# Mutating a two-helix minibinder against a putative phytochrome sensor

The starting design was a 64-residue minibinder with two helices, modelled against a putative phytochrome sensor protein from Cyanophyceae. All structures and binding changes here were computed, not measured in the lab.

Target sequence: MMTNQELLLEIAQRVQEAVNAETAAVALAEDEGKVVYYAAAVGKFAEAMQGKRSEAATSGLCGTAFQSSCPVLVAKTEGDERVRQDYVQAWGIKTALAIPLYNNHQLLGALMVLNRMDGSLFDSESEKILVDLANEITPMIAQAVQS

Starting design: NKKIEKMIKEIETNLKHLFMKRKEAKRRLKAGKGNKKRIKKFIKWLEKLIRKFLESLIELLKKQ

The binder's first helix lay against target E136, M140 and Q143. Its second ran from target E125 and I129, across a largely hydrophobic patch formed by L7, I11 and I137, to M1 and M2 at the target's N-terminus. Mutation names always refer to the binder.

## 1. E10I+K41N

Binder E10 grazed target N4 and S147, while binder K41 had no steady partner. The mutant was predicted to bind about as avidly as the starting design, which was retained. The isoleucine grazed the same residues and the asparagine only brushed target R14, so neither seemed to add much.

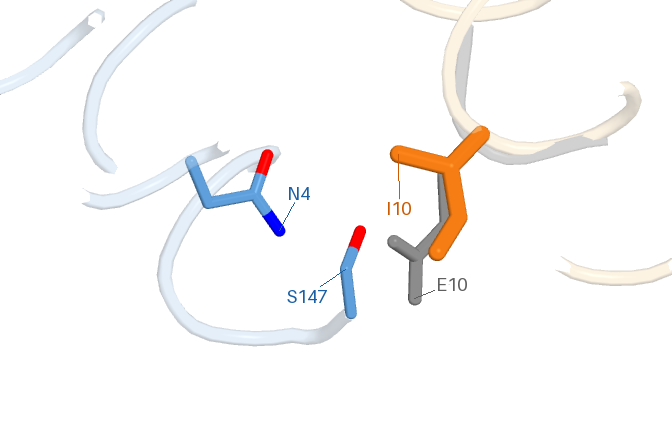
E10I beside target N4 and S147, with the old side chain gray, the new one orange and target residues blue. The close-ups each come from a single predicted structure, whose polar contacts are dashed; only those that persist from model to model count as bonds in the text.

## 2. L18Q+F42L+K48Y

Binder L18 packed against target M140, binder F42 rested on target E136, and binder K48 formed a salt bridge with target E10. The computed call on binding was strongly unfavorable. No reliable bound arrangement emerged. Putting a polar group against methionine or removing the salt bridge could each have contributed.

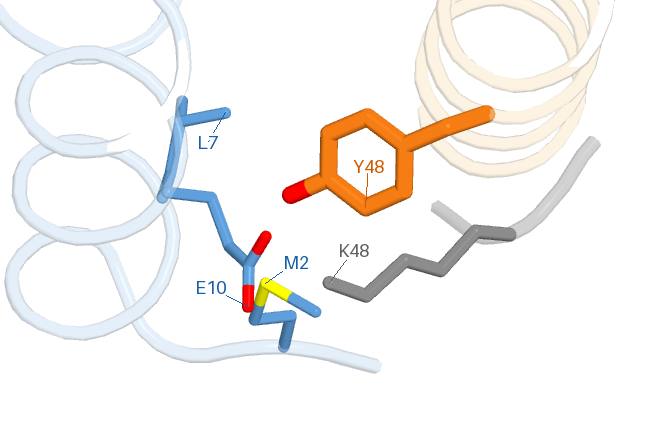
K48Y with target M2, L7 and E10.

## 3. T13A+F42L+S56T

Binder T13 leaned on target Q143, binder F42 on target E136, and binder S56 hydrogen-bonded to the backbone of target M2. This mutant brought a predicted affinity gain and became the best design so far.

Threonine kept the hydrogen bond and added packing against target M1, leucine still met target E136, and alanine only skimmed target Q143. Binder E10 gained packing and a backbone hydrogen bond with target Q143, and binder N14 settled against target M140. Some packing by binder H17, W45 and E59 was lost. The smaller alanine may have let the first helix reseat, but no mutation could be credited alone.

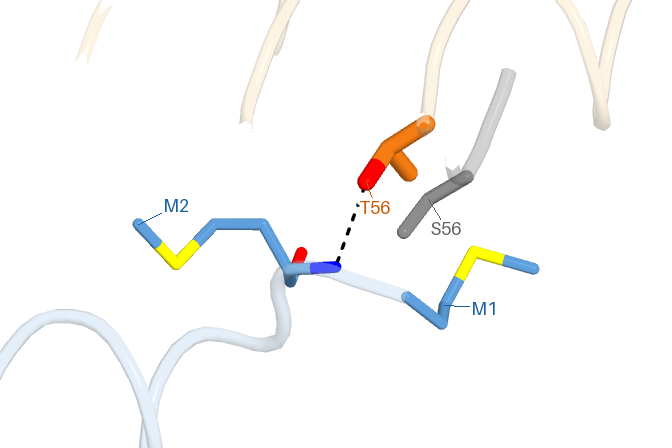
S56T with target M1 and M2.

## 4. K48R+F53N

Binder K48 paired with target E10, and binder F53 covered target M2 and L7. Binding was, tentatively, much reduced in the prediction. The mutant could not be placed with confidence. Arginine preserves the charge, so the likelier cause was a small polar asparagine facing greasy side chains.

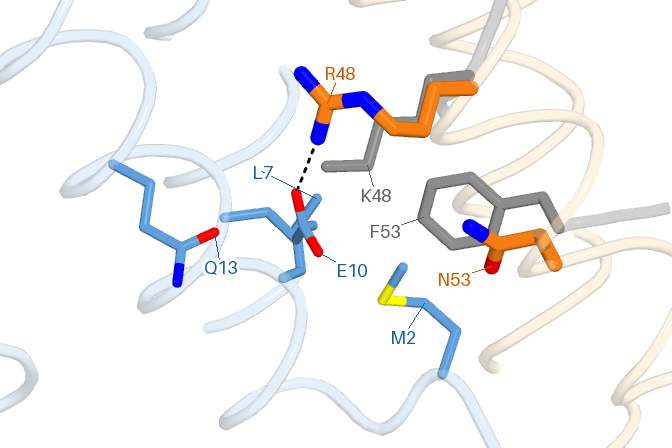
F53N+K48R with target M2, L7, E10 and Q13.

## 5. W45Y+K52R

Binder W45 lay across target I11, R14 and I137, while binder K52 touched target M2 and formed a salt bridge with target E10. When both mutations were introduced, predicted binding declined steeply. The docking became uncertain despite the conservative swaps, perhaps because tyrosine covers less surface than tryptophan.

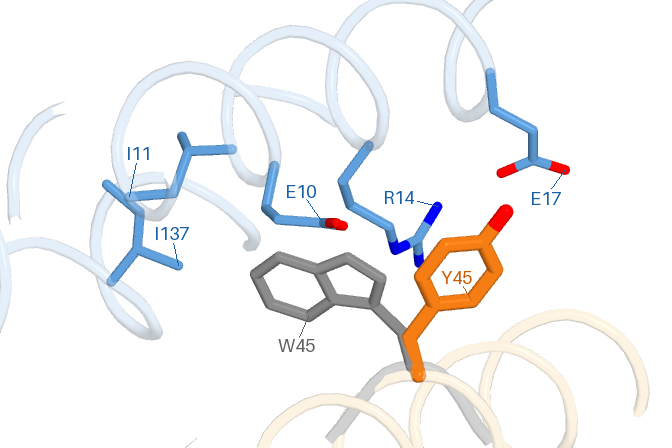
W45Y, overlaid on the earlier pose, with target E10, I11, R14, E17 and I137.

## 6. K6Y+N14T+W45D

Binder K6 brushed target S147, binder N14 rested on target M140, and binder W45 covered target I11, R14 and I137. The mutant was expected to fall far short of the best design so far. It had no dependable pose. Aspartate could in principle pair with arginine, but a charge beside the isoleucines was probably costly.

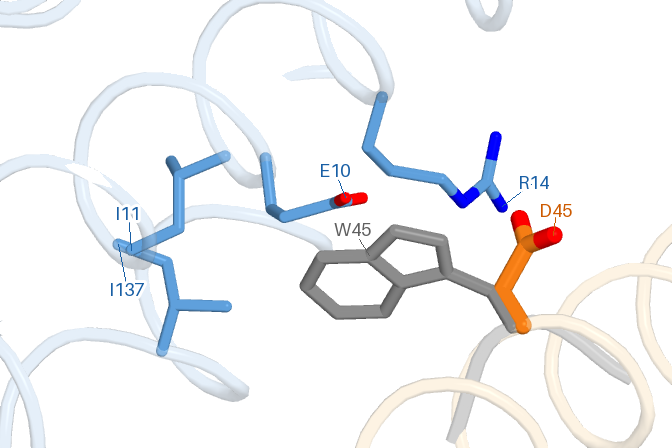
W45D, overlaid on the earlier pose, with target E10, I11, R14 and I137.

## 7. H17N+T56D+K63Y

Binder H17 hydrogen-bonded to the backbone of target E136 and packed against target P139 and M140. Binder T56 held target M1 and M2, and binder K63 grazed target M1. The mutant was predicted to bind far less avidly. Its placement was unresolved. Asparagine can donate a hydrogen bond, but may not replace the packing of histidine's ring.

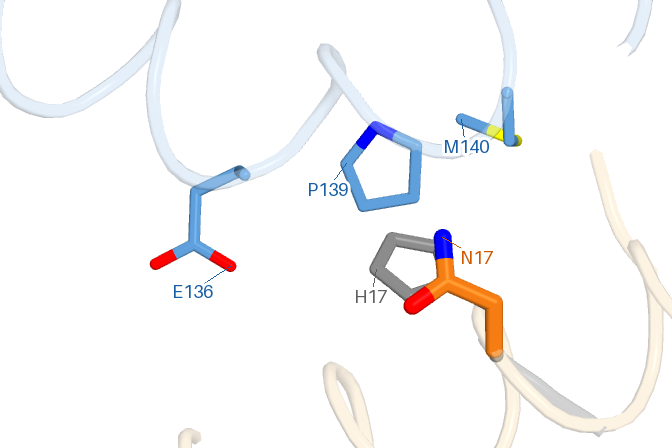
H17N, overlaid on the earlier pose, with target E136, P139 and M140.

## 8. R38K+W45F

Binder R38 formed a salt bridge with target E125 and lay along target I129. Binder W45 sat on target I11, R14 and I137. The computed verdict was strongly unfavorable, with no trustworthy complex. Both replacements kept their chemical class but were smaller, suggesting that reach and shape mattered.

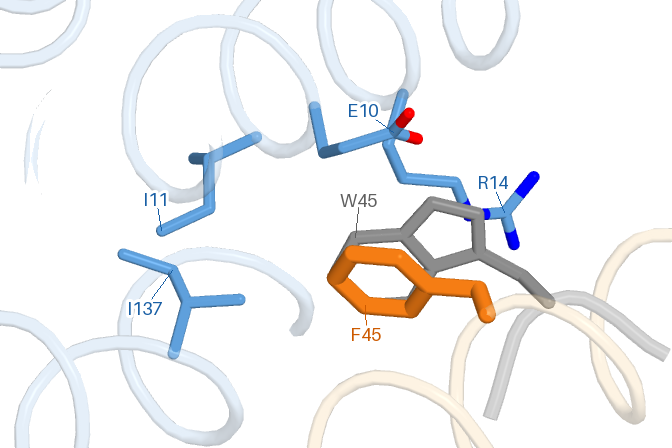
W45F with target E10, I11, R14 and I137.

## 9. A13E+T56D

Binder A13 skimmed target Q143, while binder T56 packed on target M1 and bonded to the target M2 backbone. The result was a predicted affinity loss. Both new side chains kept those contacts, but binder N14 left target M140. The contacts gave no clear cause.

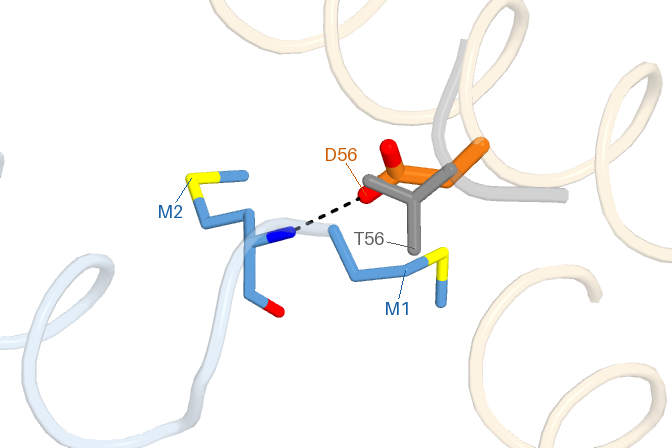
T56D with target M1 and M2.

## 10. K21R+F53L

Binder K21 packed against target E136 and formed a salt bridge with it. Binder F53 spanned target M2 and L7. Modelled binding was much reduced. Arginine lost the salt bridge, and leucine reached target M2 but not L7. Binder E10 and N14 also let go of target Q143 and M140, respectively, suggesting a wider shift.

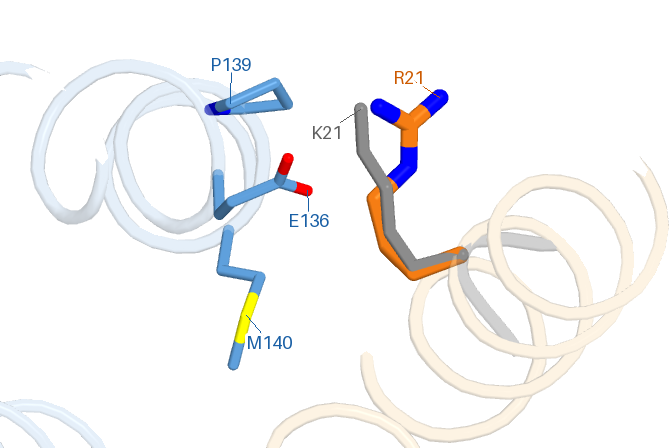
K21R with target E136, P139 and M140, the old binder overlaid on the new pose.

## 11. K6H+H17N+R38V

Binder K6 grazed target S147, binder H17 engaged target E136, P139 and M140, and binder R38 met target E125 and I129. With these mutations, predicted binding fell sharply. No convincing pose remained. Valine cannot form a salt bridge, and losing the histidine ring may have compounded that.

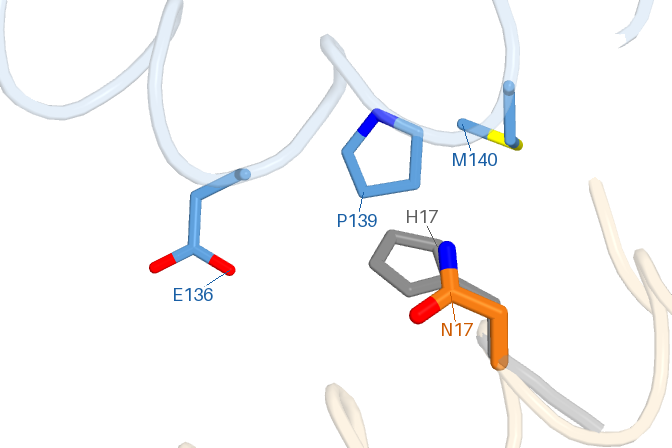
H17N, overlaid on the earlier pose, with target E136, P139 and M140.

## 12. E10R+F53L

Binder E10 packed against target Q143 and shared a backbone hydrogen bond with it, while binder F53 covered target M2 and L7. The mutant was expected to fall short of the best design so far. Arginine only brushed target N4, Q143 and S147, and leucine again missed target L7. New packing by binder A13 and N14 on target Q143, and by binder L49 on target M2, apparently did not compensate.

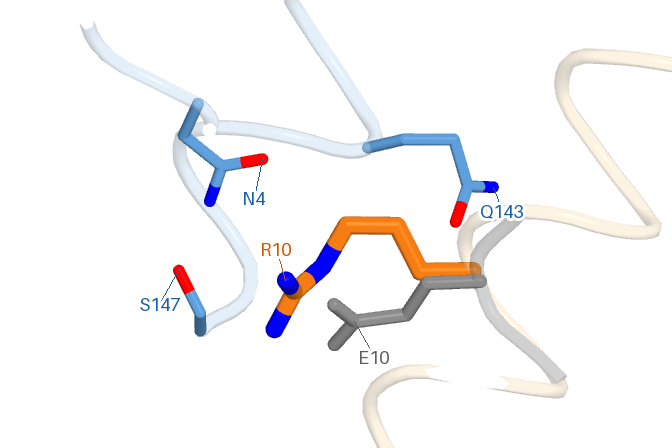
E10R with target N4, Q143 and S147.

## 13. K6F+H17Y+K21Y

Binder K6 skimmed target S147, binder H17 met target E136, P139 and M140, and binder K21 paired with target E136. The mutant was predicted to bind much less avidly. Phenylalanine found no steady partner, Y17 merely grazed target P139, and Y21 moved onto target M140. Losing the polar links to target E136, along with binder E10's hold on target Q143, probably outweighed the new contacts.

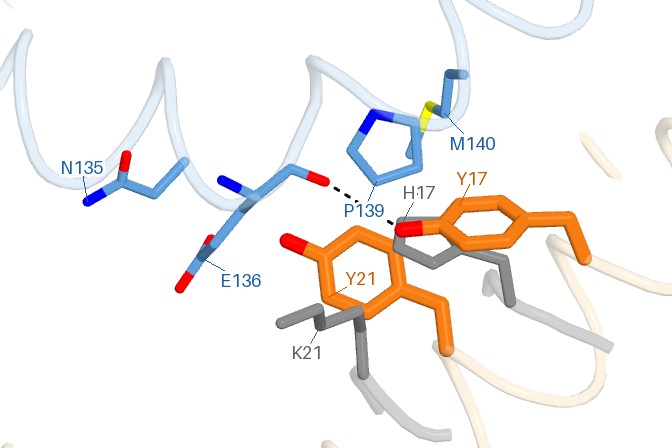
H17Y+K21Y with target N135, E136, P139 and M140.

## 14. W45V+T56H

Binder W45 covered target I11, R14 and I137, and binder T56 sat against target M1 and M2. The computed call was strongly unfavorable, and the binding mode was uncertain. Valine is hydrophobic but probably too small for this patch, although histidine may also have interfered.

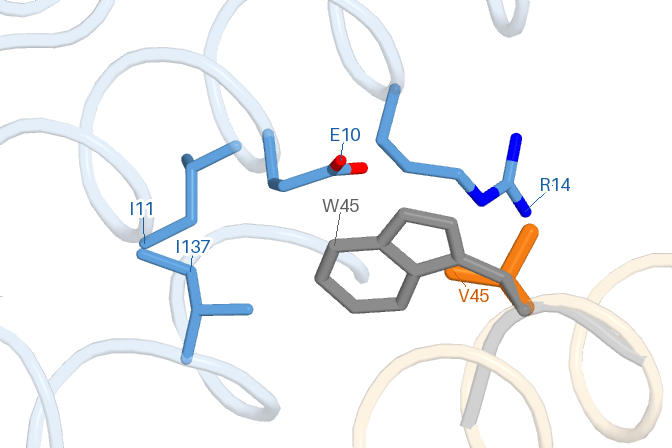
W45V, overlaid on the earlier pose, with target E10, I11, R14 and I137.

## 15. E10L+K21E+L49D

Binder E10 engaged target Q143, binder K21 paired with target E136, and binder L49 packed against target E10. A large affinity loss was predicted, without a credible pose. Each new acidic side chain would face a target glutamate, making repulsion a likely cause.

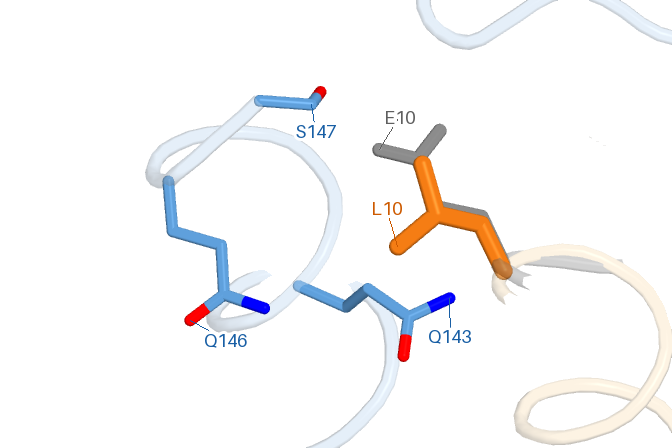
E10L, overlaid on the earlier pose, with target Q143, Q146 and S147.

## 16. K30A+K41S

Binder K30 had no steady target contact, and binder K41 brushed target R14 and E17. Predicted binding improved, and this mutant became the best design so far. Alanine stayed clear of the target, while serine hydrogen-bonded to target R14. Replacing a positive charge near arginine with a small hydroxyl plausibly helped, though K41S was not tested alone.

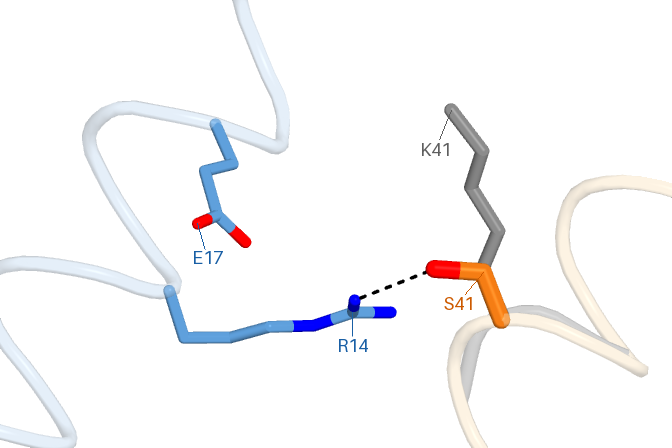
K41S with target R14 and E17.

## 17. A13I+R28M+F53I

Binder A13 grazed target Q143, binder R28 grazed target E136, and binder F53 packed on target M2 and L7. Once these were mutated, modelled binding declined steeply. I13 still only skimmed target Q143, methionine made no steady contact, and I53 merely brushed target M2. Binder E10 and N14 also lost hydrogen bonds to target Q143. Isoleucine, like leucine, seemed unable to match phenylalanine's reach.

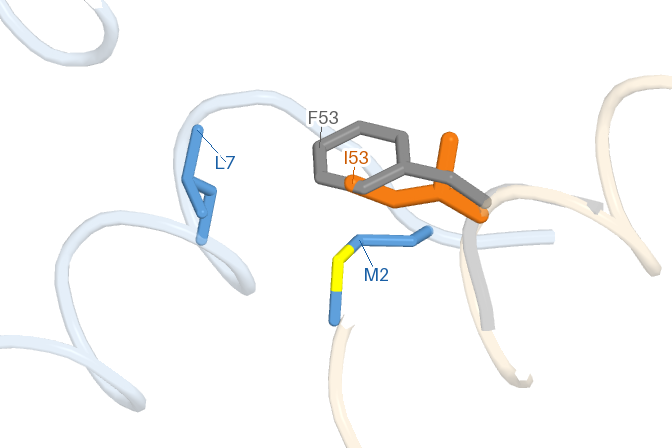
F53I with target M2 and L7.

## 18. W45F+K48M

Binder W45 spanned target I11, R14 and I137, and binder K48 formed a salt bridge with target E10. The mutant was expected to trail the best design so far by a wide margin. Phenylalanine touched target E10, I11 and R14 but missed I137, and methionine met target E10 without a complementary charge. These losses, plus lost contacts with target Q143 and M140, likely explained the drop.

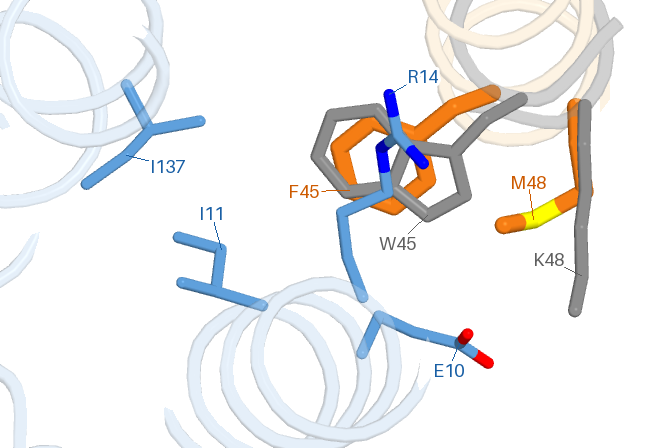
W45F+K48M with target E10, I11, R14 and I137.

## 19. R38K+K48M

Binder R38 paired with target E125 and packed on target I129, while binder K48 paired with target E10. The mutant was predicted to bind far less avidly and could not be reliably positioned. Methionine removed one salt bridge, and the shorter lysine may have strained the other.

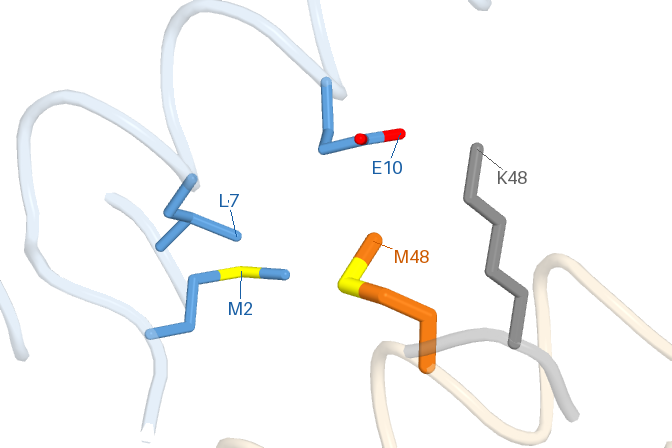
K48M with target M2, L7 and E10.

## What this target wants from a binder

The best design overall was mutant 16, carrying T13A+K30A+K41S+F42L+S56T. It had a confidently modelled interface and was predicted to bind far better than the starting design.

Final design: NKKIEKMIKEIEANLKHLFMKRKEAKRRLAAGKGNKKRIKSLIKWLEKLIRKFLETLIELLKKQ

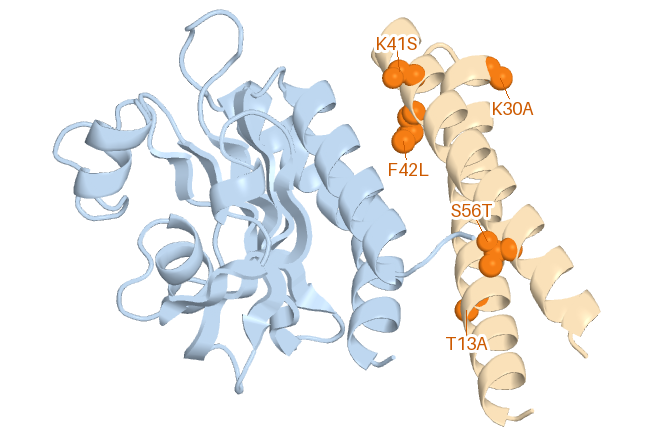
The final complex, with the target pale blue, the binder pale orange and side chains that differ from the start as orange spheres.

The predictions favored large aromatics on the second helix: binder W45 over target I11, R14 and I137, and binder F53 over target M2 and L7. Around them, they favored positive side chains facing target glutamates, with binder K21 at target E136, binder R38 at target E125, and binder K48 and K52 at target E10.

On the first helix, the favored arrangement placed binder H17 and L18 against target M140, with binder E10 and N14 hydrogen-bonding to target Q143. The predicted gains came with a small alanine at binder position 13 and hydroxyl side chains at 41 and 56, facing target R14 and the N-terminus.

The predictions argued against shrinking either aromatic, replacing binder H17, disturbing the salt bridges even with like-charged swaps, or placing acids opposite target glutamates. Because every mutant combined several mutations, these preferences remain inferences about individual positions.